The surface this binder covered was mostly loop: a greasy Leu-Met-Phe-Leu stretch, a neighbouring Val-Leu-Gly-Asp stretch, and a polar edge with a lysine and the side of a helix. The target was a lipid/polyisoprenoid-binding YceI-like domain-containing protein from Arcobacteraceae, and the binder was a helical minibinder of 64 residues.

Target sequence: MFKILVILSLTLFASANSLTVQNGEITAHTEVLGDNQINPSTKDVKSDLTMTDSIESIKGKIYFDTSSLISDKKTRDEHMYELLNMEKSKTISFDIKSITKIENDYEIKGALTLNGVTKNIKAKISINQKNNEISLNGNFSFNLTDFSMEPPKLMFLTVRNQIDISYHINLEAK

Starting binder: GKTPAELEAEAKELYFKLAKQGKSKEAFKYIDAFVDKSKKFKTEQEEIKGKEDLIKKMKELLNQ

The two are predicted to dock like this:
Amino acid sequence: MFKILVILSLTLFASANSLTVQNGEITAHTEVLGDNQINPSTKDVKSDLTMTDSIESIKGKIYFDTSSLISDKKTRDEHMYELLNMEKSKTISFDIKSITKIENDYEIKGALTLNGVTKNIKAKISINQKNNEISLNGNFSFNLTDFSMEPPKLMFLTVRNQIDISYHINLEAK
Amino acid sequence: GKTPAELEAEAKELYFKLAKQGKSKEAFKYIDAFVDKSKKFKTEQEEIKGKEDLIKKMKELLNQ
Repeated sequence: MFKILVILSLTLFASANSLTVQNGEITAHTEVLGDNQINPSTKDVKSDLTMTDSIESIKGKIYFDTSSLISDKKTRDEHMYELLNMEKSKTISFDIKSITKIENDYEIKGALTLNGVTKNIKAKISINQKNNEISLNGNFSFNLTDFSMEPPKLMFLTVRNQIDISYHINLEAK
Repeated sequence: GKTPAELEAEAKELYFKLAKQGKSKEAFKYIDAFVDKSKKFKTEQEEIKGKEDLIKKMKELLNQ
């Protein structure tokens, strides 16, 4: 007479916390000959992120409206929005695919969507957690031409193809 | 007179001379201001005059 072994399928429900942006800034640095202070930035960083039990479990998106990128000059901002195809690509987003611990830091892999073009990015990232507060700090670079954008010109001055991104984002797990 | 393209080439040459003097930041302000004004130009004659005024400012800066 077989005892039916009730397989107690204990699906461990790891609680998923939403990670909400408390404050953050993303800065895009570029240059032309004679002016290395071209640093449009946004402080209106948004997230659709979850975390279960570890920093490596963070997944989802970080994004912002293209119109939230602001420099020190409104006419330059308007030209930047045209270059970024704002009317058809209203947001710029980074979709996190993986976070892996590497020595004292992490490696982040994700898909950057910019100008309606999506490219994979791999970069080192500093992630620190203290209680329910999580900070993301890092930088990476990309070329405008990889996202089907032509480096813009100011008369005979051409903006550098390489854009250096730096970001500092403070999140709260809720 | 000079064409808009010839004036632009002259402005470029002056910019490189100014950069060699360490004055590229000041020269960039002149170019930036010109580009803003150029959005309101309706005629080639306005473009020529605007570029001539830019060149005059850059020459004055070069001689400081």

All structures and outcomes here were computed from models of the interface, not measured. Each design made one mutation in the parent, meaning the best binder up to that point.

Val35→Glu, in the binder's second helix, came out behind in the prediction. Valine had rested against the target's Leu154. Glutamate kept that contact and added a hydrogen bond to the backbone of Met155, but placing a charge beside these greasy residues may have cost more than the bond repaid.

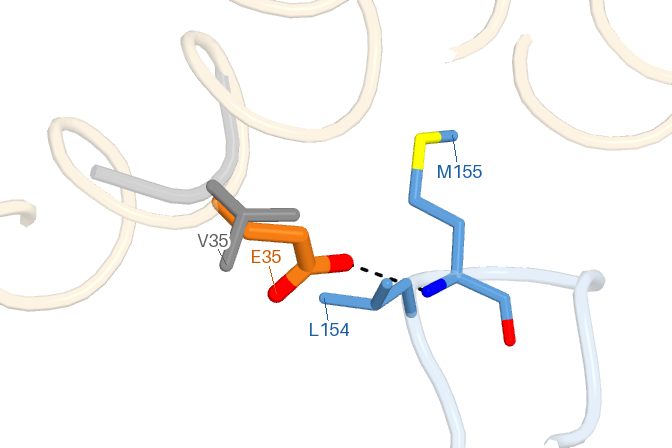
Val35→Glu near target Leu154 and Met155, with the old side chain in gray, the new one in orange and the target's residues in blue. Throughout, dashed lines are the polar contacts of just the one model drawn; a bond that most other predictions lack is treated as absent in the text.

Tyr15→Arg, in the first helix, made predicted binding far weaker. The tyrosine had hydrogen-bonded to the backbone of the target's Leu33 while lying against Phe156 and Leu157, bridging the two loops. With arginine, no reliable bound arrangement emerged. A flexible, charged chain was probably a poor substitute for a ring on that hydrophobic surface.

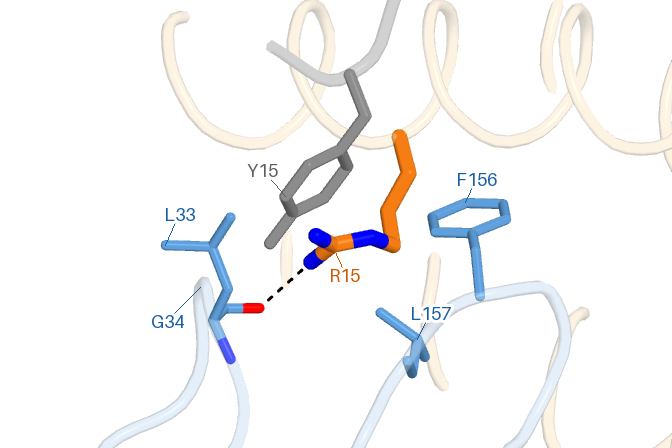
Tyr15→Arg with target Leu33, Gly34, Phe156 and Leu157.

Phe28→Leu, in the second helix, left predicted binding about level. Phenylalanine had touched the target's Val32, Leu154 and Leu157, whereas leucine met its Gly34 and Asp35. The binder's Ser24 also reached Gly34, but its Ile31 lost Leu157, and both its salt bridges to the target's Lys73 disappeared. The interface apparently rearranged for no net gain, and the parent stayed.

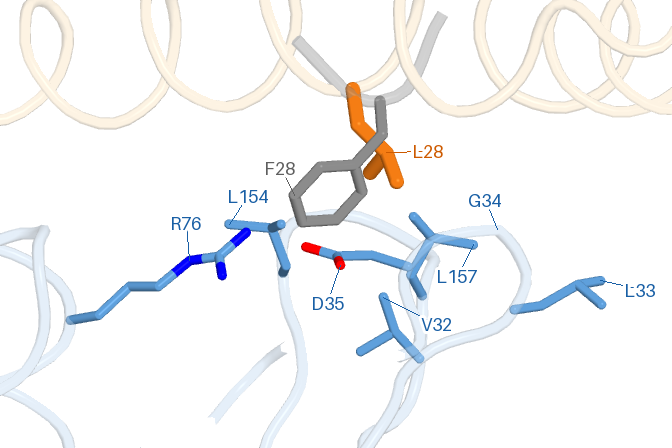
Phe28→Leu among target Val32, Leu33, Gly34, Asp35, Arg76, Leu154 and Leu157.

With Phe28→Lys, the design fell far behind in the prediction. The complex could not be modelled with confidence, so there were no new contacts to inspect. Putting a charge where the ring had nestled among the target's valine and leucines was a likely cause.

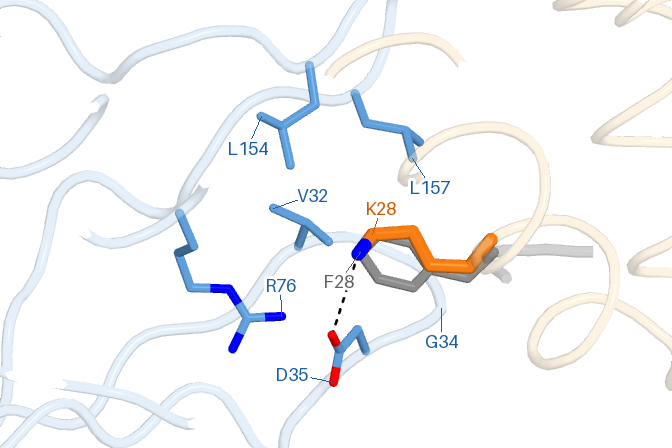
Phe28→Lys among target Val32, Gly34, Asp35, Arg76, Leu154 and Leu157.

Asp32→Glu, also in the second helix, came out ahead in the prediction. Both acids lay against the target's Lys73 and formed salt bridges with it and Arg76. The one addition was nearby, where the binder's Asp36 now pressed against the target's Thr75. Glutamate's extra methylene may have let the same charges pair more comfortably. This design became the parent.

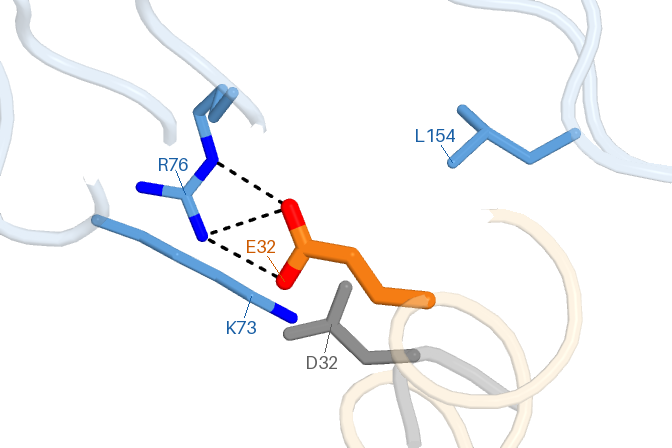
Asp32→Glu beside target Lys73, Arg76 and Leu154.

Val35→His made no real difference to predicted binding. Histidine kept valine's contact with the target's Leu154 and reached His79 as well, while the binder's Ile31 lost touch with Met155. The position seemed to accept a larger, mostly neutral side chain more readily than an acid, but valine was retained.

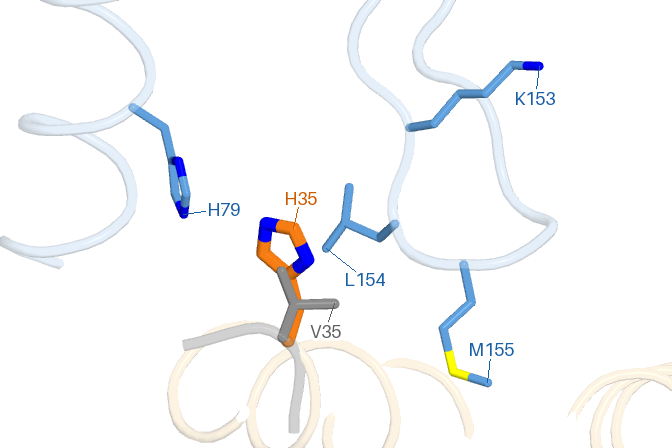
Val35→His near target His79, Lys153, Leu154 and Met155.

Glu32→Trp came out roughly even with the parent in the prediction. Both salt bridges went, and the indole instead spread across the target's Lys73, Thr75, Arg76 and Leu154. The binder's Tyr15 and Phe28 also gained contact with target Leu33 and Gly34, respectively. Lysine and arginine have long carbon stems, so broad packing plausibly made up for the lost charge pairing. Glutamate stayed.

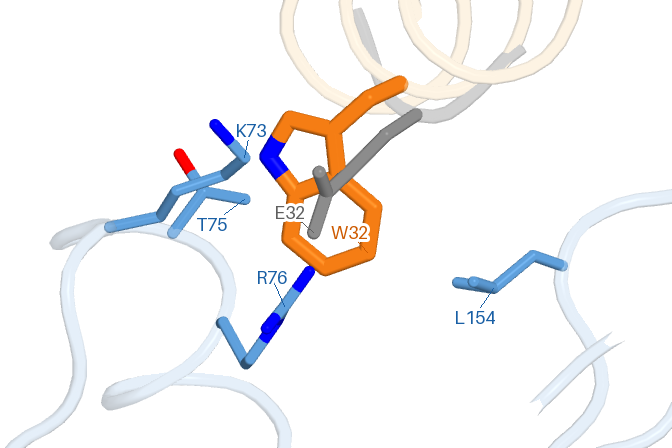
Glu32→Trp against target Lys73, Thr75, Arg76 and Leu154.

Predicted binding was weaker with Phe28→Tyr. In this parent, phenylalanine touched the target's Val32, Asn36 and Leu157, while tyrosine touched Val32, Asp35, Leu154 and Leu157. Those contacts did not explain the drop, though the added hydroxyl may have been partly buried without a hydrogen-bond partner.

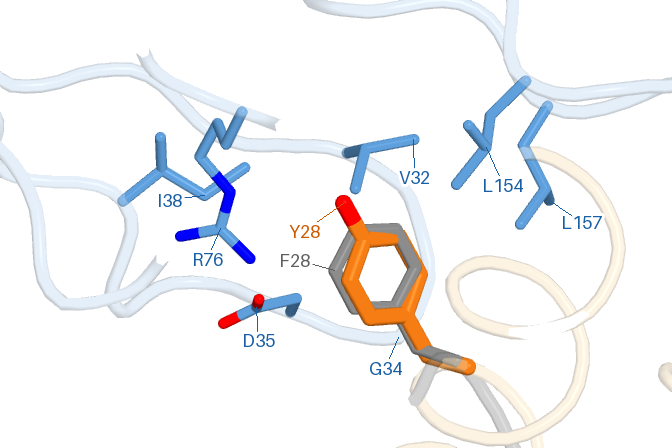
Phe28→Tyr among target Val32, Gly34, Asp35, Ile38, Arg76, Leu154 and Leu157.

Lys12→Leu, in the first helix, finished behind the parent in the prediction. Either side chain leaned on the target's Phe156, and with leucine the binder's Ala11 joined in. Again the contacts gave no clear reason. Perhaps lysine's long stem already covered the ring well while leaving its charge in water.

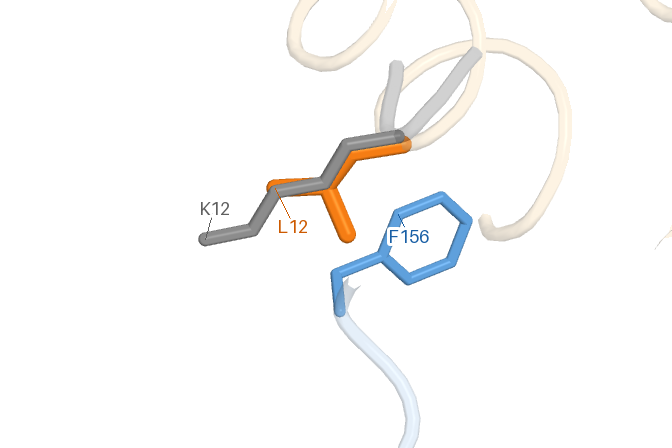
Lys12→Leu beside target Phe156.

Lys25→Asn, early in the second helix, left the prediction essentially unchanged. Lysine had only grazed the target's Asp35 and Asn36, and asparagine grazed Asn36 alone. This rim position appeared to contribute little, and the mutation was not kept.

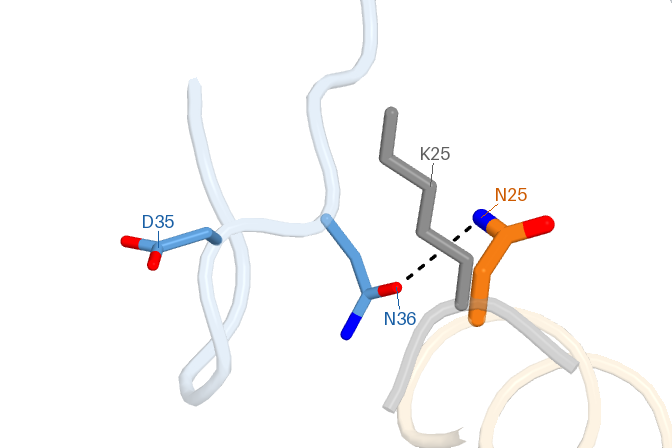
Lys25→Asn near target Asp35 and Asn36.

Ile31→Val, in the middle of the second helix, gave stronger predicted binding. Isoleucine had touched the target's whole stretch from Leu154 to Leu157, while valine touched only Leu154 and Met155. In exchange, the binder's Tyr15 settled against target Leu33, and its Phe28 against target Gly34. Removing one carbon may have let those rings sit closer to the other loop. This design, carrying both Glu32 and Val31, became the parent.

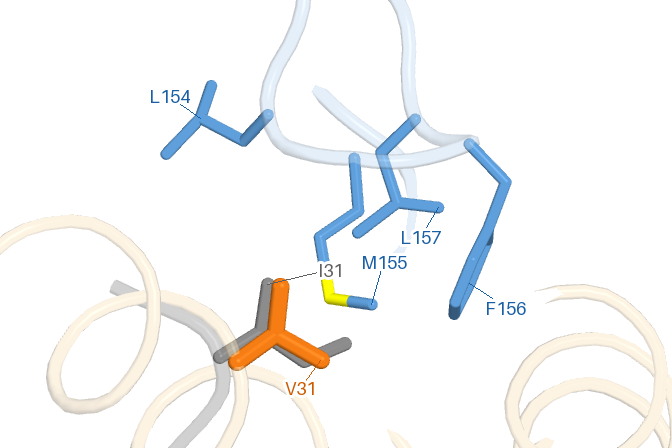
Ile31→Val against target Leu154, Met155, Phe156 and Leu157.

Lys37→Ala, further along that helix, put the design far behind in the prediction. Neither residue made lasting contact with the target, yet the interface shifted. The binder's Phe16 and Val31 gained target Phe156, and its Val35 gained Met155, while its Tyr15 lost packing against Leu33 and its Leu54 lost Met155. The effect was presumably indirect, perhaps through the way the binder's helices sat together.

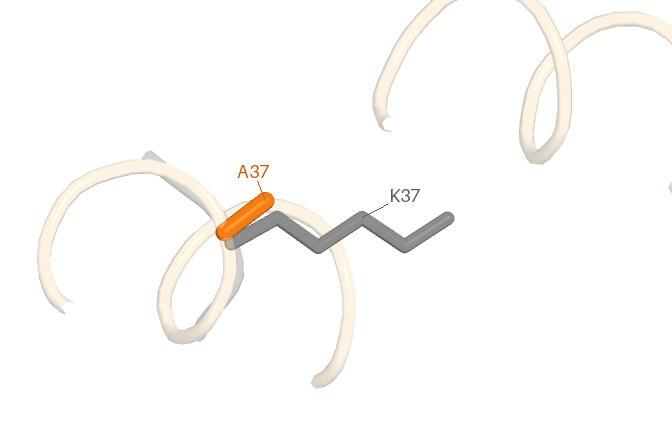
Lys37→Ala, with no target residue close enough to be drawn.

Phe28→Met weakened predicted binding sharply. The ring had by now been touching the target's Val32, Gly34, Asp35, Leu154 and Leu157, and methionine kept only Val32 and Leu157. Since leucine had been tolerated, albeit in an earlier parent, the likely lesson concerned shape: a slim, flexible chain filled this space poorly despite being hydrophobic.

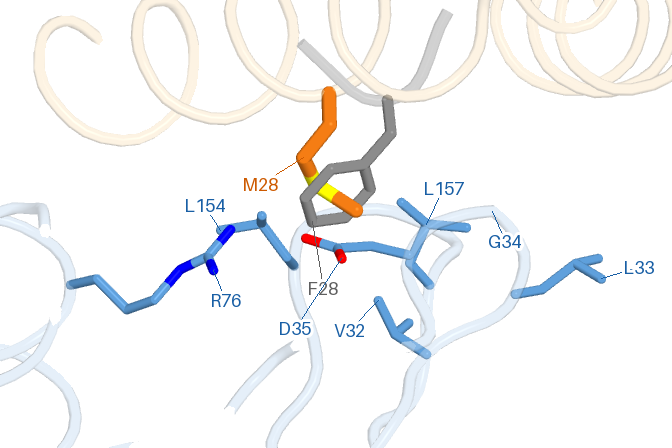
Phe28→Met among target Val32, Leu33, Gly34, Asp35, Arg76, Leu154 and Leu157.

Phe28→Gly came out far behind in the prediction. Of the ring's partners, only the target's Leu157 remained faintly in reach. The binder's Ser24 moved against target Gly34 and hydrogen-bonded to its backbone, and the binder's Glu32 reached Leu154, but Tyr15 lost its packing against Leu33. These adjustments apparently could not replace the missing bulk, and glycine also tends to loosen a helix.

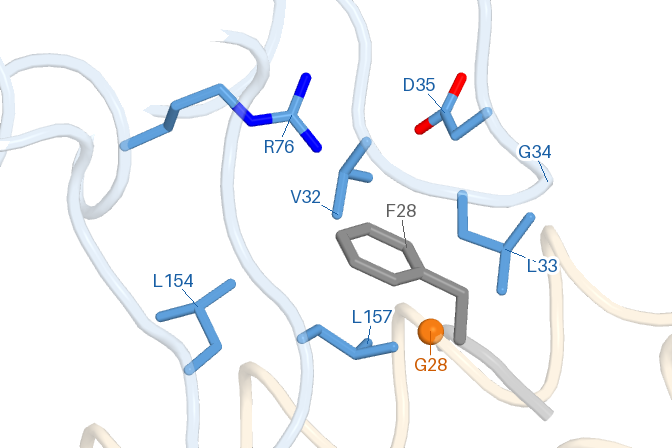
Phe28→Gly among target Val32, Leu33, Gly34, Asp35, Arg76, Leu154 and Leu157.

For Ser24→Asn, near the start of the second helix, predicted binding was weaker. Serine had just brushed the target's Gly34, and asparagine pressed against it. The larger amide gained no hydrogen bond to the target and may have crowded the loop.

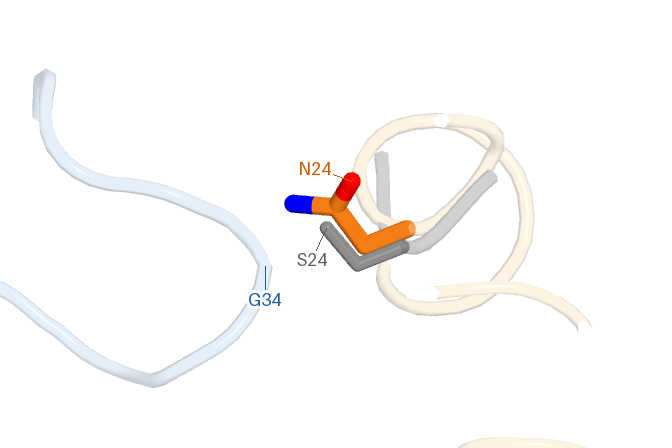
Ser24→Asn beside target Gly34.

Tyr15→Lys landed far behind the parent in the prediction. Lysine kept contact with the target's Phe156 and formed a salt bridge with its Asp35, but gave up Leu157 and both the packing and the hydrogen bond at Leu33. The binder's Ser24 gained a hydrogen bond to target Asp35. Its Phe16 lost Leu33, and its Phe28 traded target Gly34 and Asp35 for Asn36. As with arginine, a positive charge seemed unable to replace the ring bridging the loops.

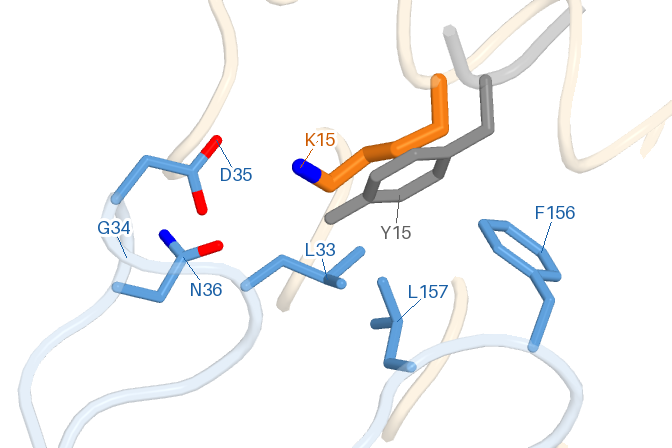
Tyr15→Lys with target Leu33, Gly34, Asp35, Asn36, Phe156 and Leu157.

The best design overall carried Asp32→Glu and Ile31→Val. It came out far ahead of the starting binder in the prediction, with a confidently modelled interface.

Final binder: GKTPAELEAEAKELYFKLAKQGKSKEAFKYVEAFVDKSKKFKTEQEEIKGKEDLIKKMKELLNQ

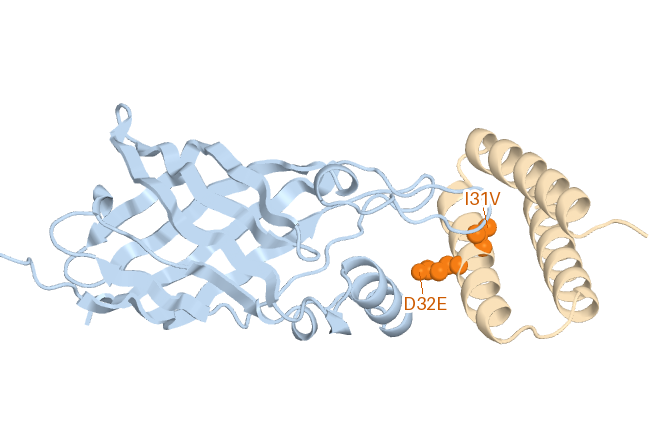
The final complex, with the target in pale blue, the binder in pale orange and the side chains that differ from the start as orange spheres.

The predictions favored a binder that spanned both target loops with two rings. Binder position 15 did best as tyrosine, combining hydrophobic packing with a hydrogen bond to the target's Leu33 backbone. Position 28 suited phenylalanine, with leucine the only substitute that held level. At position 31, valine was preferred to isoleucine against the target's Leu154 and Met155, and position 35 accepted valine or histidine beside Leu154. The binder's Lys12 and Phe16 covered target Phe156 and Leu33, while its Glu8, Phe34, Lys51 and Leu54 surrounded Met155, although of these only Lys12 was varied.

At the polar edge, the predictions favored glutamate over aspartate at binder position 32, facing the target's Lys73 and Arg76, with tryptophan an equal alternative. The binder's Asp36 and Lys39 added hydrogen bonds to target Thr75 and His79. The changes to avoid were positive charges at binder positions 15 and 28, tyrosine, methionine or glycine at 28, glutamate at 35, leucine at 12, asparagine at 24, and alanine at 37, even though that position lay off the interface.